Interviewer: The target is a DUF3618 domain-containing protein from Streptomycetaceae: MVDAVGEAERQVRENALPKARDSARERVPEKEEAALLGALAGLVESIGELAGAVGGRVTNRGTARTYTGAGRRLRSEAGNLRGDEDETAARSR

The starting binder is an antibody Fv, numbered sequentially along each chain: VH: QVQLVQSGAEVKKPGASVKVSCKASGYTFTRYYINWVRQAPGQGLEWMGEISLKYNITYYDEKFQGRVTMTRDTSISTAYMELSRLRSDDTAVYYCARTYGGANTRMDYWGQGTTVTVSS VL: DIQMTQSPSFLSASVGDRVTITCRASQSVGNYLAWYQQKPEKAPKRLIYKASTLASGVPSRFSGSGSGTEFTLTISSLQPEDFATYYCQQSFDQPLTFGQGTKLEIK

Co-folded model of the target and the binder:
Amino acid sequence: MVDAVGEAERQVRENALPKARDSARERVPEKEEAALLGALAGLVESIGELAGAVGGRVTNRGTARTYTGAGRRLRSEAGNLRGDEDETAARSR
Amino acid sequence: QVQLVQSGAEVKKPGASVKVSCKASGYTFTRYYINWVRQAPGQGLEWMGEISLKYNITYYDEKFQGRVTMTRDTSISTAYMELSRLRSDDTAVYYCARTYGGANTRMDYWGQGTTVTVSS
Amino acid sequence: DIQMTQSPSFLSASVGDRVTITCRASQSVGNYLAWYQQKPEKAPKRLIYKASTLASGVPSRFSGSGSGTEFTLTISSLQPEDFATYYCQQSFDQPLTFGQGTKLEIK
Repeated sequence: MVDAVGEAERQVRENALPKARDSARERVPEKEEAALLGALAGLVESIGELAGAVGGRVTNRGTARTYTGAGRRLRSEAGNLRGDEDETAARSR
Repeated sequence: QVQLVQSGAEVKKPGASVKVSCKASGYTFTRYYINWVRQAPGQGLEWMGEISLKYNITYYDEKFQGRVTMTRDTSISTAYMELSRLRSDDTAVYYCARTYGGANTRMDYWGQGTTVTVSS
Repeated sequence: DIQMTQSPSFLSASVGDRVTITCRASQSVGNYLAWYQQKPEKAPKRLIYKASTLASGVPSRFSGSGSGTEFTLTISSLQPEDFATYYCQQSFDQPLTFGQGTKLEIK
């Protein structure tokens, strides 16, 4: 588990983030924008689920609550990024 | 149209187990979570746990840890809640409810409820 | 666990009255609070989520306010179909917890 989580963090830190911050790169092409933002929201959701799953396996109750709580809030942010919060409100916006 | 249809009423003896089903229709099943909530006669609502249908990850109230198992079968869009070592104070109506998940969790659609009676 | 305490537990009112139900959390829950209506022998129905957002299909006479530890559900002009039991529920942390309920009865 630790190795898998560490590899995921490394991929973001060493690959995705440098490419996103490369000042020499052009703007994201308009037709790729939706796919990129969707992938980012999916990544946020997956991290939220991971935090919840890890929290459920930690012995200390305070630490467990911290991680499961943080996981819940990350999943909400993923929904906000997608506009999933309210089907009626989403259609109005 | 979103709909959650639960299995029928159950009468059980103390020490037995019960498994309640919740069949979903009218939406993408795995996009949401299913929560299980119970209500003893004349009492308020009590959250039991939730299952992430996409990831098959469960979150239980510690009160039920070791006695409750929440599962799903994505091929038939059905969630299940099994409660073991039943006691008389487990007599309640058991509801499944859909949520998007996360802290902005709202139980927007509920099943009709399944009455479980535990008596000797 | 976050305890949710509703006040009052019982409320007697007439059609046309304005009523207010309060919900207090034992610690801050931000705006991660929902309100449900339940009629006898029926499943609960969502009314409000995120403390103040009205759910789709819910009449505008219902409104919610508050954040942190204190929340209010208001019905501006009671209708015959509003006599029910009302629950608040926090979703900030697990386990998710409900208030004990407020039964709203005809005076």

How does it sit?

Designer: Against a largely helical surface. Heavy-chain Glu50 pairs with target Arg72 and Arg75, heavy-chain Tyr33 and Tyr59 hydrogen-bond to target Glu49, and light-chain Tyr32 and Phe92 rest against target Arg73. Every structure and outcome here is computed, and none is measured.

Interviewer: With that as the current lead, do light-chain Asp93 to Glu and Gln94 to Glu leave binding unchanged?

Designer: Yes, predicted binding is about the same. Glu94 gains a salt bridge to target Arg72 but loses a backbone hydrogen bond to target Arg65, perhaps an even trade. Position 93 only grazes the target either way.

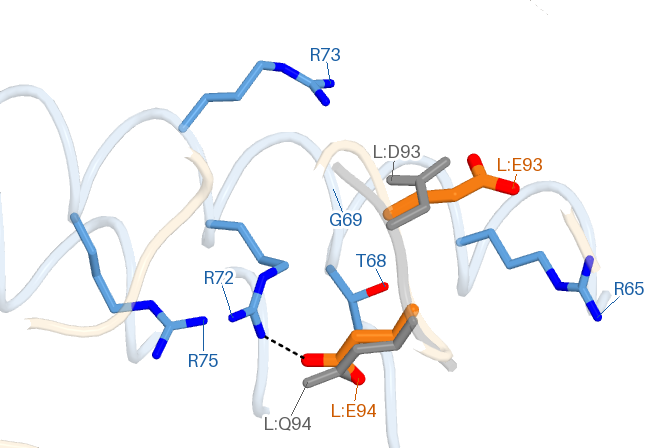
Light-chain Asp93 to Glu and Gln94 to Glu near target Arg65, Arg72 and Arg73, with old side chains gray, new ones orange and target residues blue. The close-ups each come from a single predicted structure, whose polar contacts are dashed; some don't hold up in repeat predictions, and the text doesn't count them.

Interviewer: How would light-chain Tyr32 to Trp fare?

Designer: Likely worse than the current lead. The tyrosine lies against target Arg73. A larger ring may fit poorly there, but this design cannot be placed reliably, so the cause is uncertain.

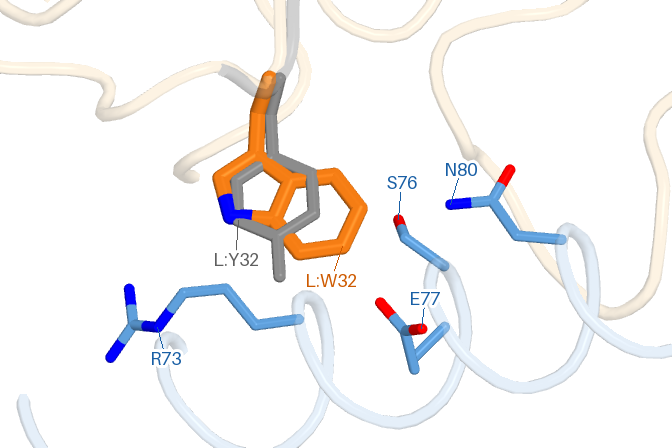
Light-chain Tyr32 to Trp near target Arg73 and Glu77, with the old binder overlaid on the new pose.

Interviewer: Do heavy-chain Glu50 to Asp and Tyr100 to His enhance binding?

Designer: No, they reduce predicted binding. The shorter Asp50 might struggle to reach target Arg72 and Arg75, and His100 might lose the tyrosine's contact with target Asp84. The new pose is too uncertain to tell.

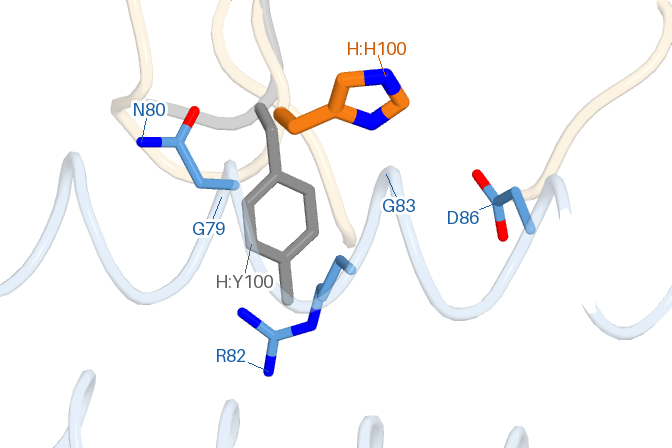
Heavy-chain Tyr100 to His near target Gly79, Arg82 and Asp86, with the old binder overlaid on the new pose.

Interviewer: Does light-chain Leu54 to Tyr leave binding as it is?

Designer: Yes, roughly, in the prediction. The leucine has no lasting contact, while the tyrosine reaches target Ala90. That peripheral touch seems to add little.

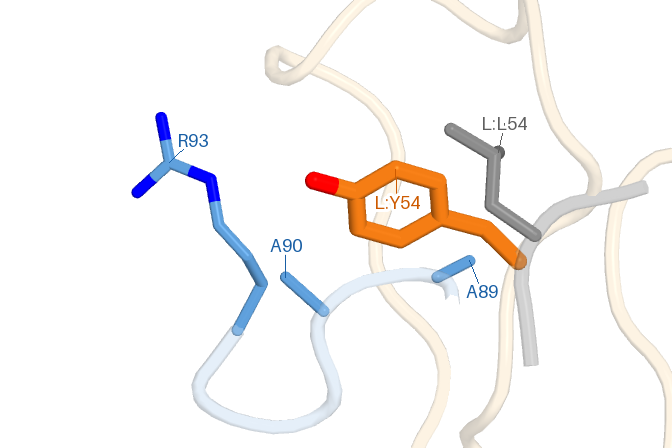
Light-chain Leu54 to Tyr near target Ala89, Ala90 and Arg93.

Interviewer: What if the binder carries heavy-chain Asn104 to Asp and Arg106 to Ser?

Designer: It is likely on par with the current lead. Position 104 loses its backbone hydrogen bond to target Ser76, and position 106 lets go of the backbone of target Glu85. Neither bond appears essential in this pose.

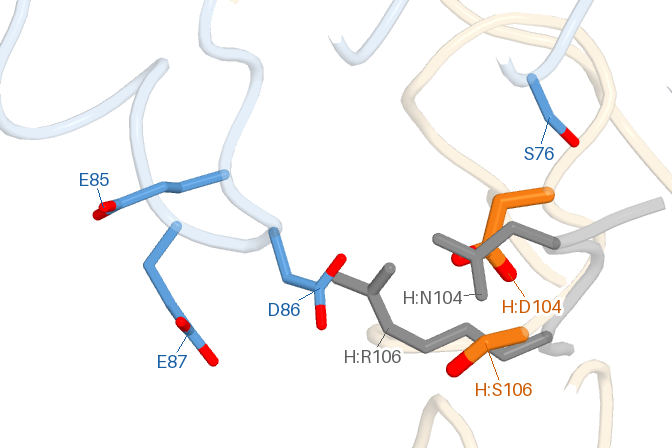
Heavy-chain Asn104 to Asp and Arg106 to Ser near target Ser76 and Glu85.

Interviewer: Do heavy-chain Ile57 to Leu and Tyr59 to Trp strengthen binding?

Designer: No, computed binding is essentially unaltered. Leu57 keeps the contact with target Ala53. Trp59 gives up the hydrogen bond to target Glu49 but covers target Thr68 as well as Gly52, which may compensate.

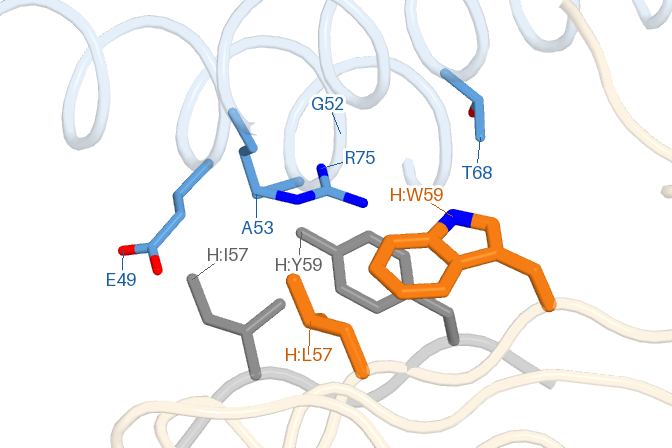
Heavy-chain Ile57 to Leu and Tyr59 to Trp near target Glu49, Ala53 and Thr68.

Interviewer: Does light-chain Gln94 to Asp leave binding unchanged?

Designer: No, predicted binding rises sharply, and this becomes the current lead. The glutamine lies against target Arg72 and makes a backbone hydrogen bond to target Arg65; the aspartate instead forms a salt bridge with Arg72. The binder shifts, with heavy-chain Tyr33 gaining a hydrogen bond to target Glu45 while heavy-chain Ala103 and Asn104 lose theirs to target Ser76.

Glutamate forms the same bridge without a gain, so charge alone is an incomplete explanation. The shorter side chain may favor the new pose, though the glutamate design also changes position 93.

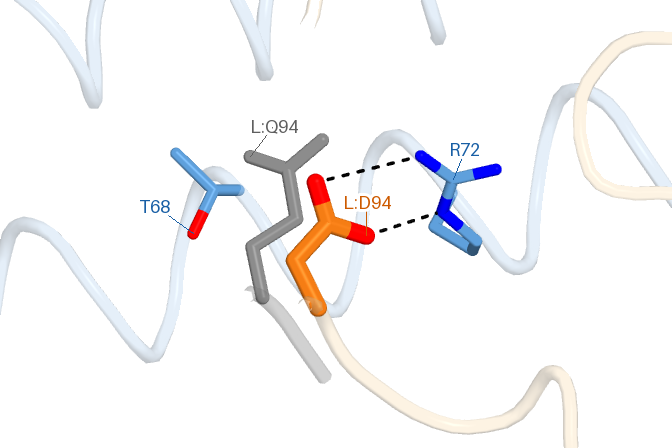
Light-chain Gln94 to Asp near target Thr68 and Arg72.

Interviewer: How would heavy-chain Tyr59 to Asp with light-chain Phe92 to Gln compare?

Designer: Likely worse. Tyr59 now hydrogen-bonds to target Glu49 and leans on target Arg75, while Phe92 holds target Arg73. Both replacements merely brush the target. Losing rings that cushion arginines probably hurts, but I cannot separate the two effects.

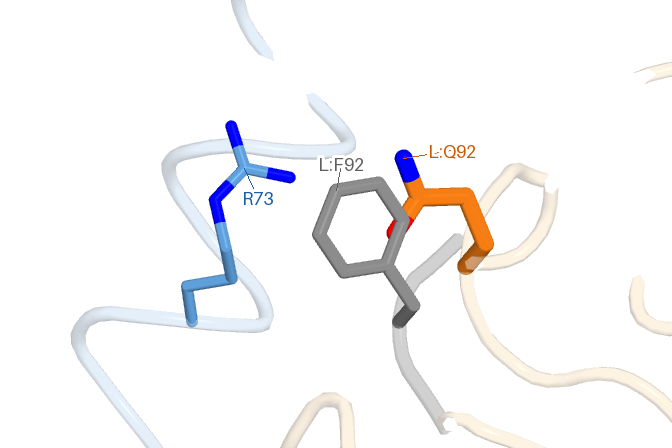
Light-chain Phe92 to Gln beside target Arg73.

Interviewer: Does combining light-chain Tyr32 to Trp with light-chain Ser56 to Ile enhance binding?

Designer: No, modelled binding falls. Trp32 still touches target Arg73 and Ser76 but lacks the hydrogen bond that tyrosine now makes to target Glu77. Ile56 adds contacts with target Glu87 and Arg91. Both designs containing Trp32 fare worse, which points toward the tryptophan.

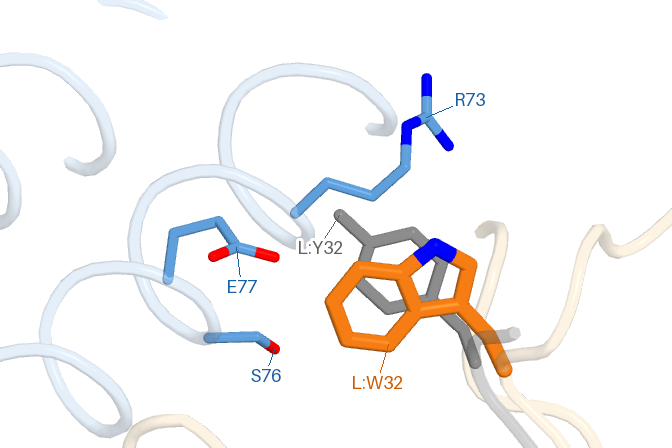
Light-chain Tyr32 to Trp near target Arg73, Ser76 and Glu77.

Interviewer: Is binding the same with light-chain Phe92 to Tyr?

Designer: Yes, it is expected to be about level, so Phe92 stays. Either ring lies against target Arg73 and the backbone hydrogen bond persists, with no evident role for the added hydroxyl.

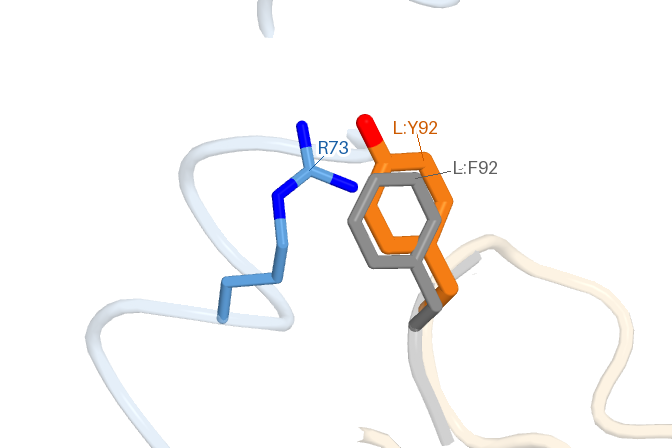
Light-chain Phe92 to Tyr beside target Arg73.

Interviewer: Were the binder to carry heavy-chain Tyr32 to Arg and light-chain Ala55 to Glu, how would it fare?

Designer: Likely better, and both changes join the current lead. The tyrosine only skims target Glu85 and Asp86, whereas arginine forms a salt bridge with Asp86. Light-chain position 55 has no stable contact before or after. Elsewhere, heavy-chain Lys54 gains a bridge to target Glu45 and heavy-chain Glu50 loses its bridge to target Arg75. A positive charge facing the acidic stretch is a plausible cause, but neither change is tested alone.

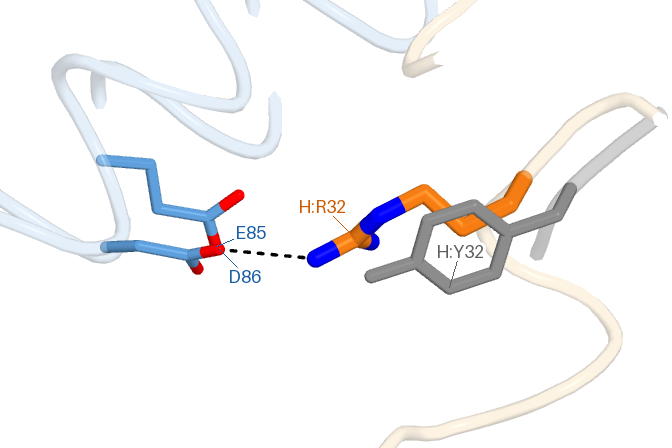
Heavy-chain Tyr32 to Arg near target Glu85 and Asp86.

Interviewer: Does heavy-chain Gly102 to Arg improve binding?

Designer: No, it lowers predicted binding. The glycine's backbone hydrogen bond to target Ser76 gives way to a salt bridge with target Asp86, and heavy-chain Tyr59 and Tyr100 lose some packing. Heavy-chain Arg31 and Arg32 already engage that aspartate, so another bulky cation may disturb more than it adds.

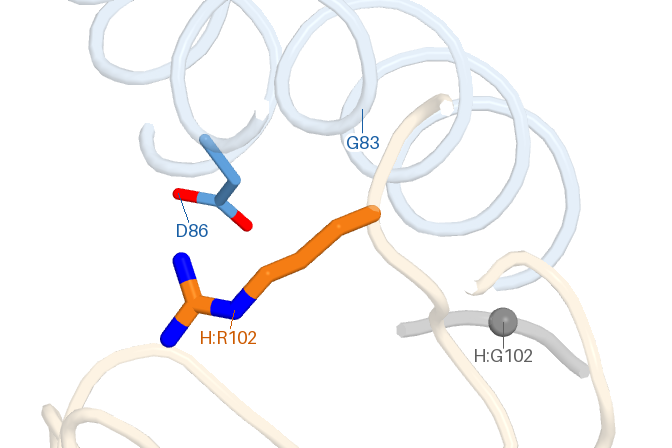
Heavy-chain Gly102 to Arg near target Gly83 and Asp86, with the old binder overlaid on the new pose.

Interviewer: Do heavy-chain Tyr100 to Arg and light-chain Asp93 to Gly leave binding unchanged?

Designer: No, computed binding drops steeply. In the current lead, Tyr100 lies across target Gly79, Arg82 and Gly83 and hydrogen-bonds to target Asp86. Those glycines probably leave a flat patch that suits a ring. Arg100 instead meets target Asp84 and Glu85, Gly93 forfeits a salt bridge to target Arg73, and the pose moves. Either change, or both, could be responsible.

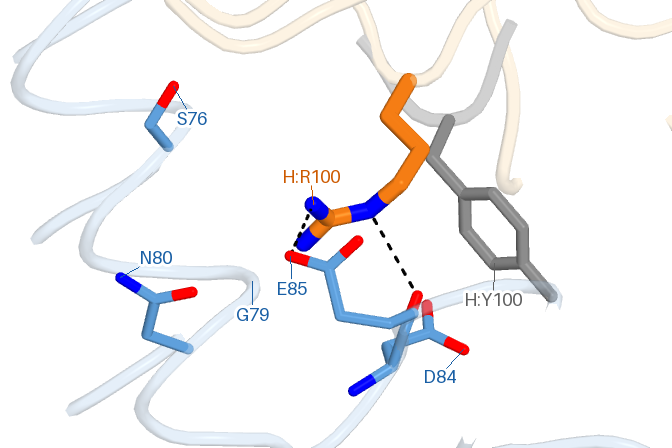
Heavy-chain Tyr100 to Arg near target Gly79, Asp84 and Glu85, with the old binder overlaid on the new pose.

Interviewer: How would heavy-chain Ala103 to Gly and Arg106 to Lys do?

Designer: Likely better, and both are carried forward. Position 103 hardly touches the target in either form. Lys106 keeps the salt bridge to target Glu87 but drops the arginine's contacts with target Gly83 and Asp84, while heavy-chain Gly102 gains a backbone hydrogen bond to target Arg72. The loop may settle more easily, but the contacts do not clearly explain the gain.

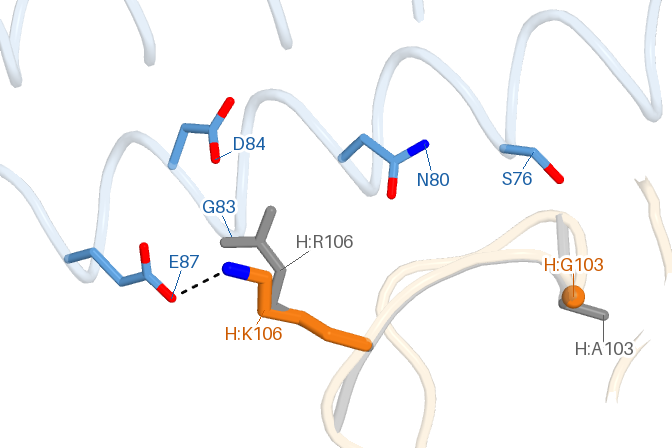
Heavy-chain Ala103 to Gly and Arg106 to Lys near target Ser76, Asp84 and Glu87.

Interviewer: Do heavy-chain Tyr33 to Ala and Tyr59 to Ala enhance binding?

Designer: No, they greatly reduce predicted binding. Both tyrosines hydrogen-bond to target Glu49 and press against target Arg75, and Tyr33 also bonds to target Glu45. The alanines keep none of this. The binder shifts, and heavy-chain Arg31 and Arg32 lose their bridges to target Asp86, suggesting that the tyrosine pair helps set the whole pose.

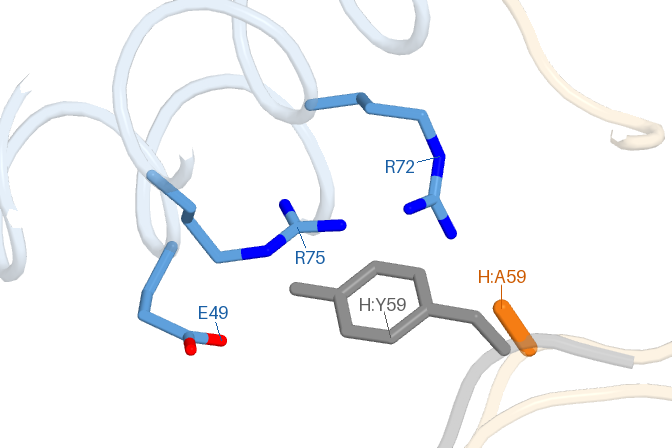
Heavy-chain Tyr59 to Ala near target Glu49, Arg72 and Arg75.

Interviewer: Which design ranks best overall?

Designer: The one with light-chain Gln94 to Asp and Ala55 to Glu, plus heavy-chain Tyr32 to Arg, Ala103 to Gly and Arg106 to Lys. It is predicted to bind far better than the start, with a confidently modelled interface.

Its sequence is: VH: QVQLVQSGAEVKKPGASVKVSCKASGYTFTRRYINWVRQAPGQGLEWMGEISLKYNITYYDEKFQGRVTMTRDTSISTAYMELSRLRSDDTAVYYCARTYGGGNTKMDYWGQGTTVTVSS VL: DIQMTQSPSFLSASVGDRVTITCRASQSVGNYLAWYQQKPEKAPKRLIYKASTLESGVPSRFSGSGSGTEFTLTISSLQPEDFATYYCQQSFDDPLTFGQGTKLEIK

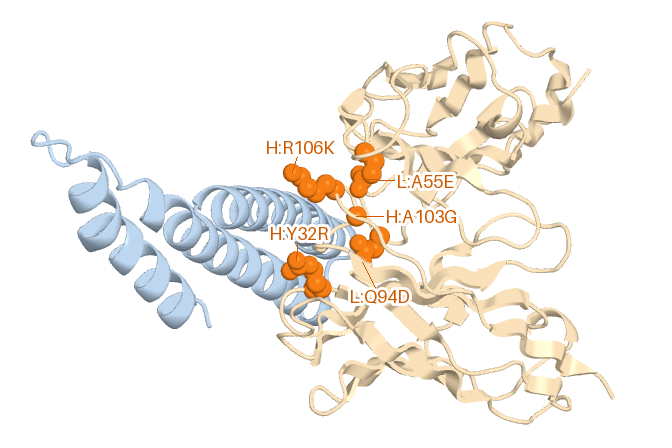
The whole final complex, with the target pale blue, the binder pale orange and side chains that differ from the start as orange spheres.

Interviewer: What does this target want from a binder?

Designer: The predictions favor matching charges in two regions. Acids face the target's arginines: light-chain Asp94 and heavy-chain Glu50 at Arg72, and light-chain Asp93 at Arg73. Of these, Asp94 has the clearest support. Heavy-chain Arg31, Arg32 and Lys106 face the target's acidic run from Glu85 to Glu87.

They also favor tyrosines that both pack and hydrogen-bond: heavy-chain Tyr33 and Tyr59 at target Glu49 and Arg75, heavy-chain Tyr100 over the target's glycine patch, and light-chain Tyr32 at target Arg73 and Glu77. Light-chain position 92 accepts Phe or Tyr, and small residues appear to suit heavy-chain positions 102 and 103.

They disfavor tryptophan at light-chain position 32, arginine at heavy-chain position 102, and designs that trade those central rings for small or charged side chains. A new salt bridge seems to help only when the surrounding fit supports it.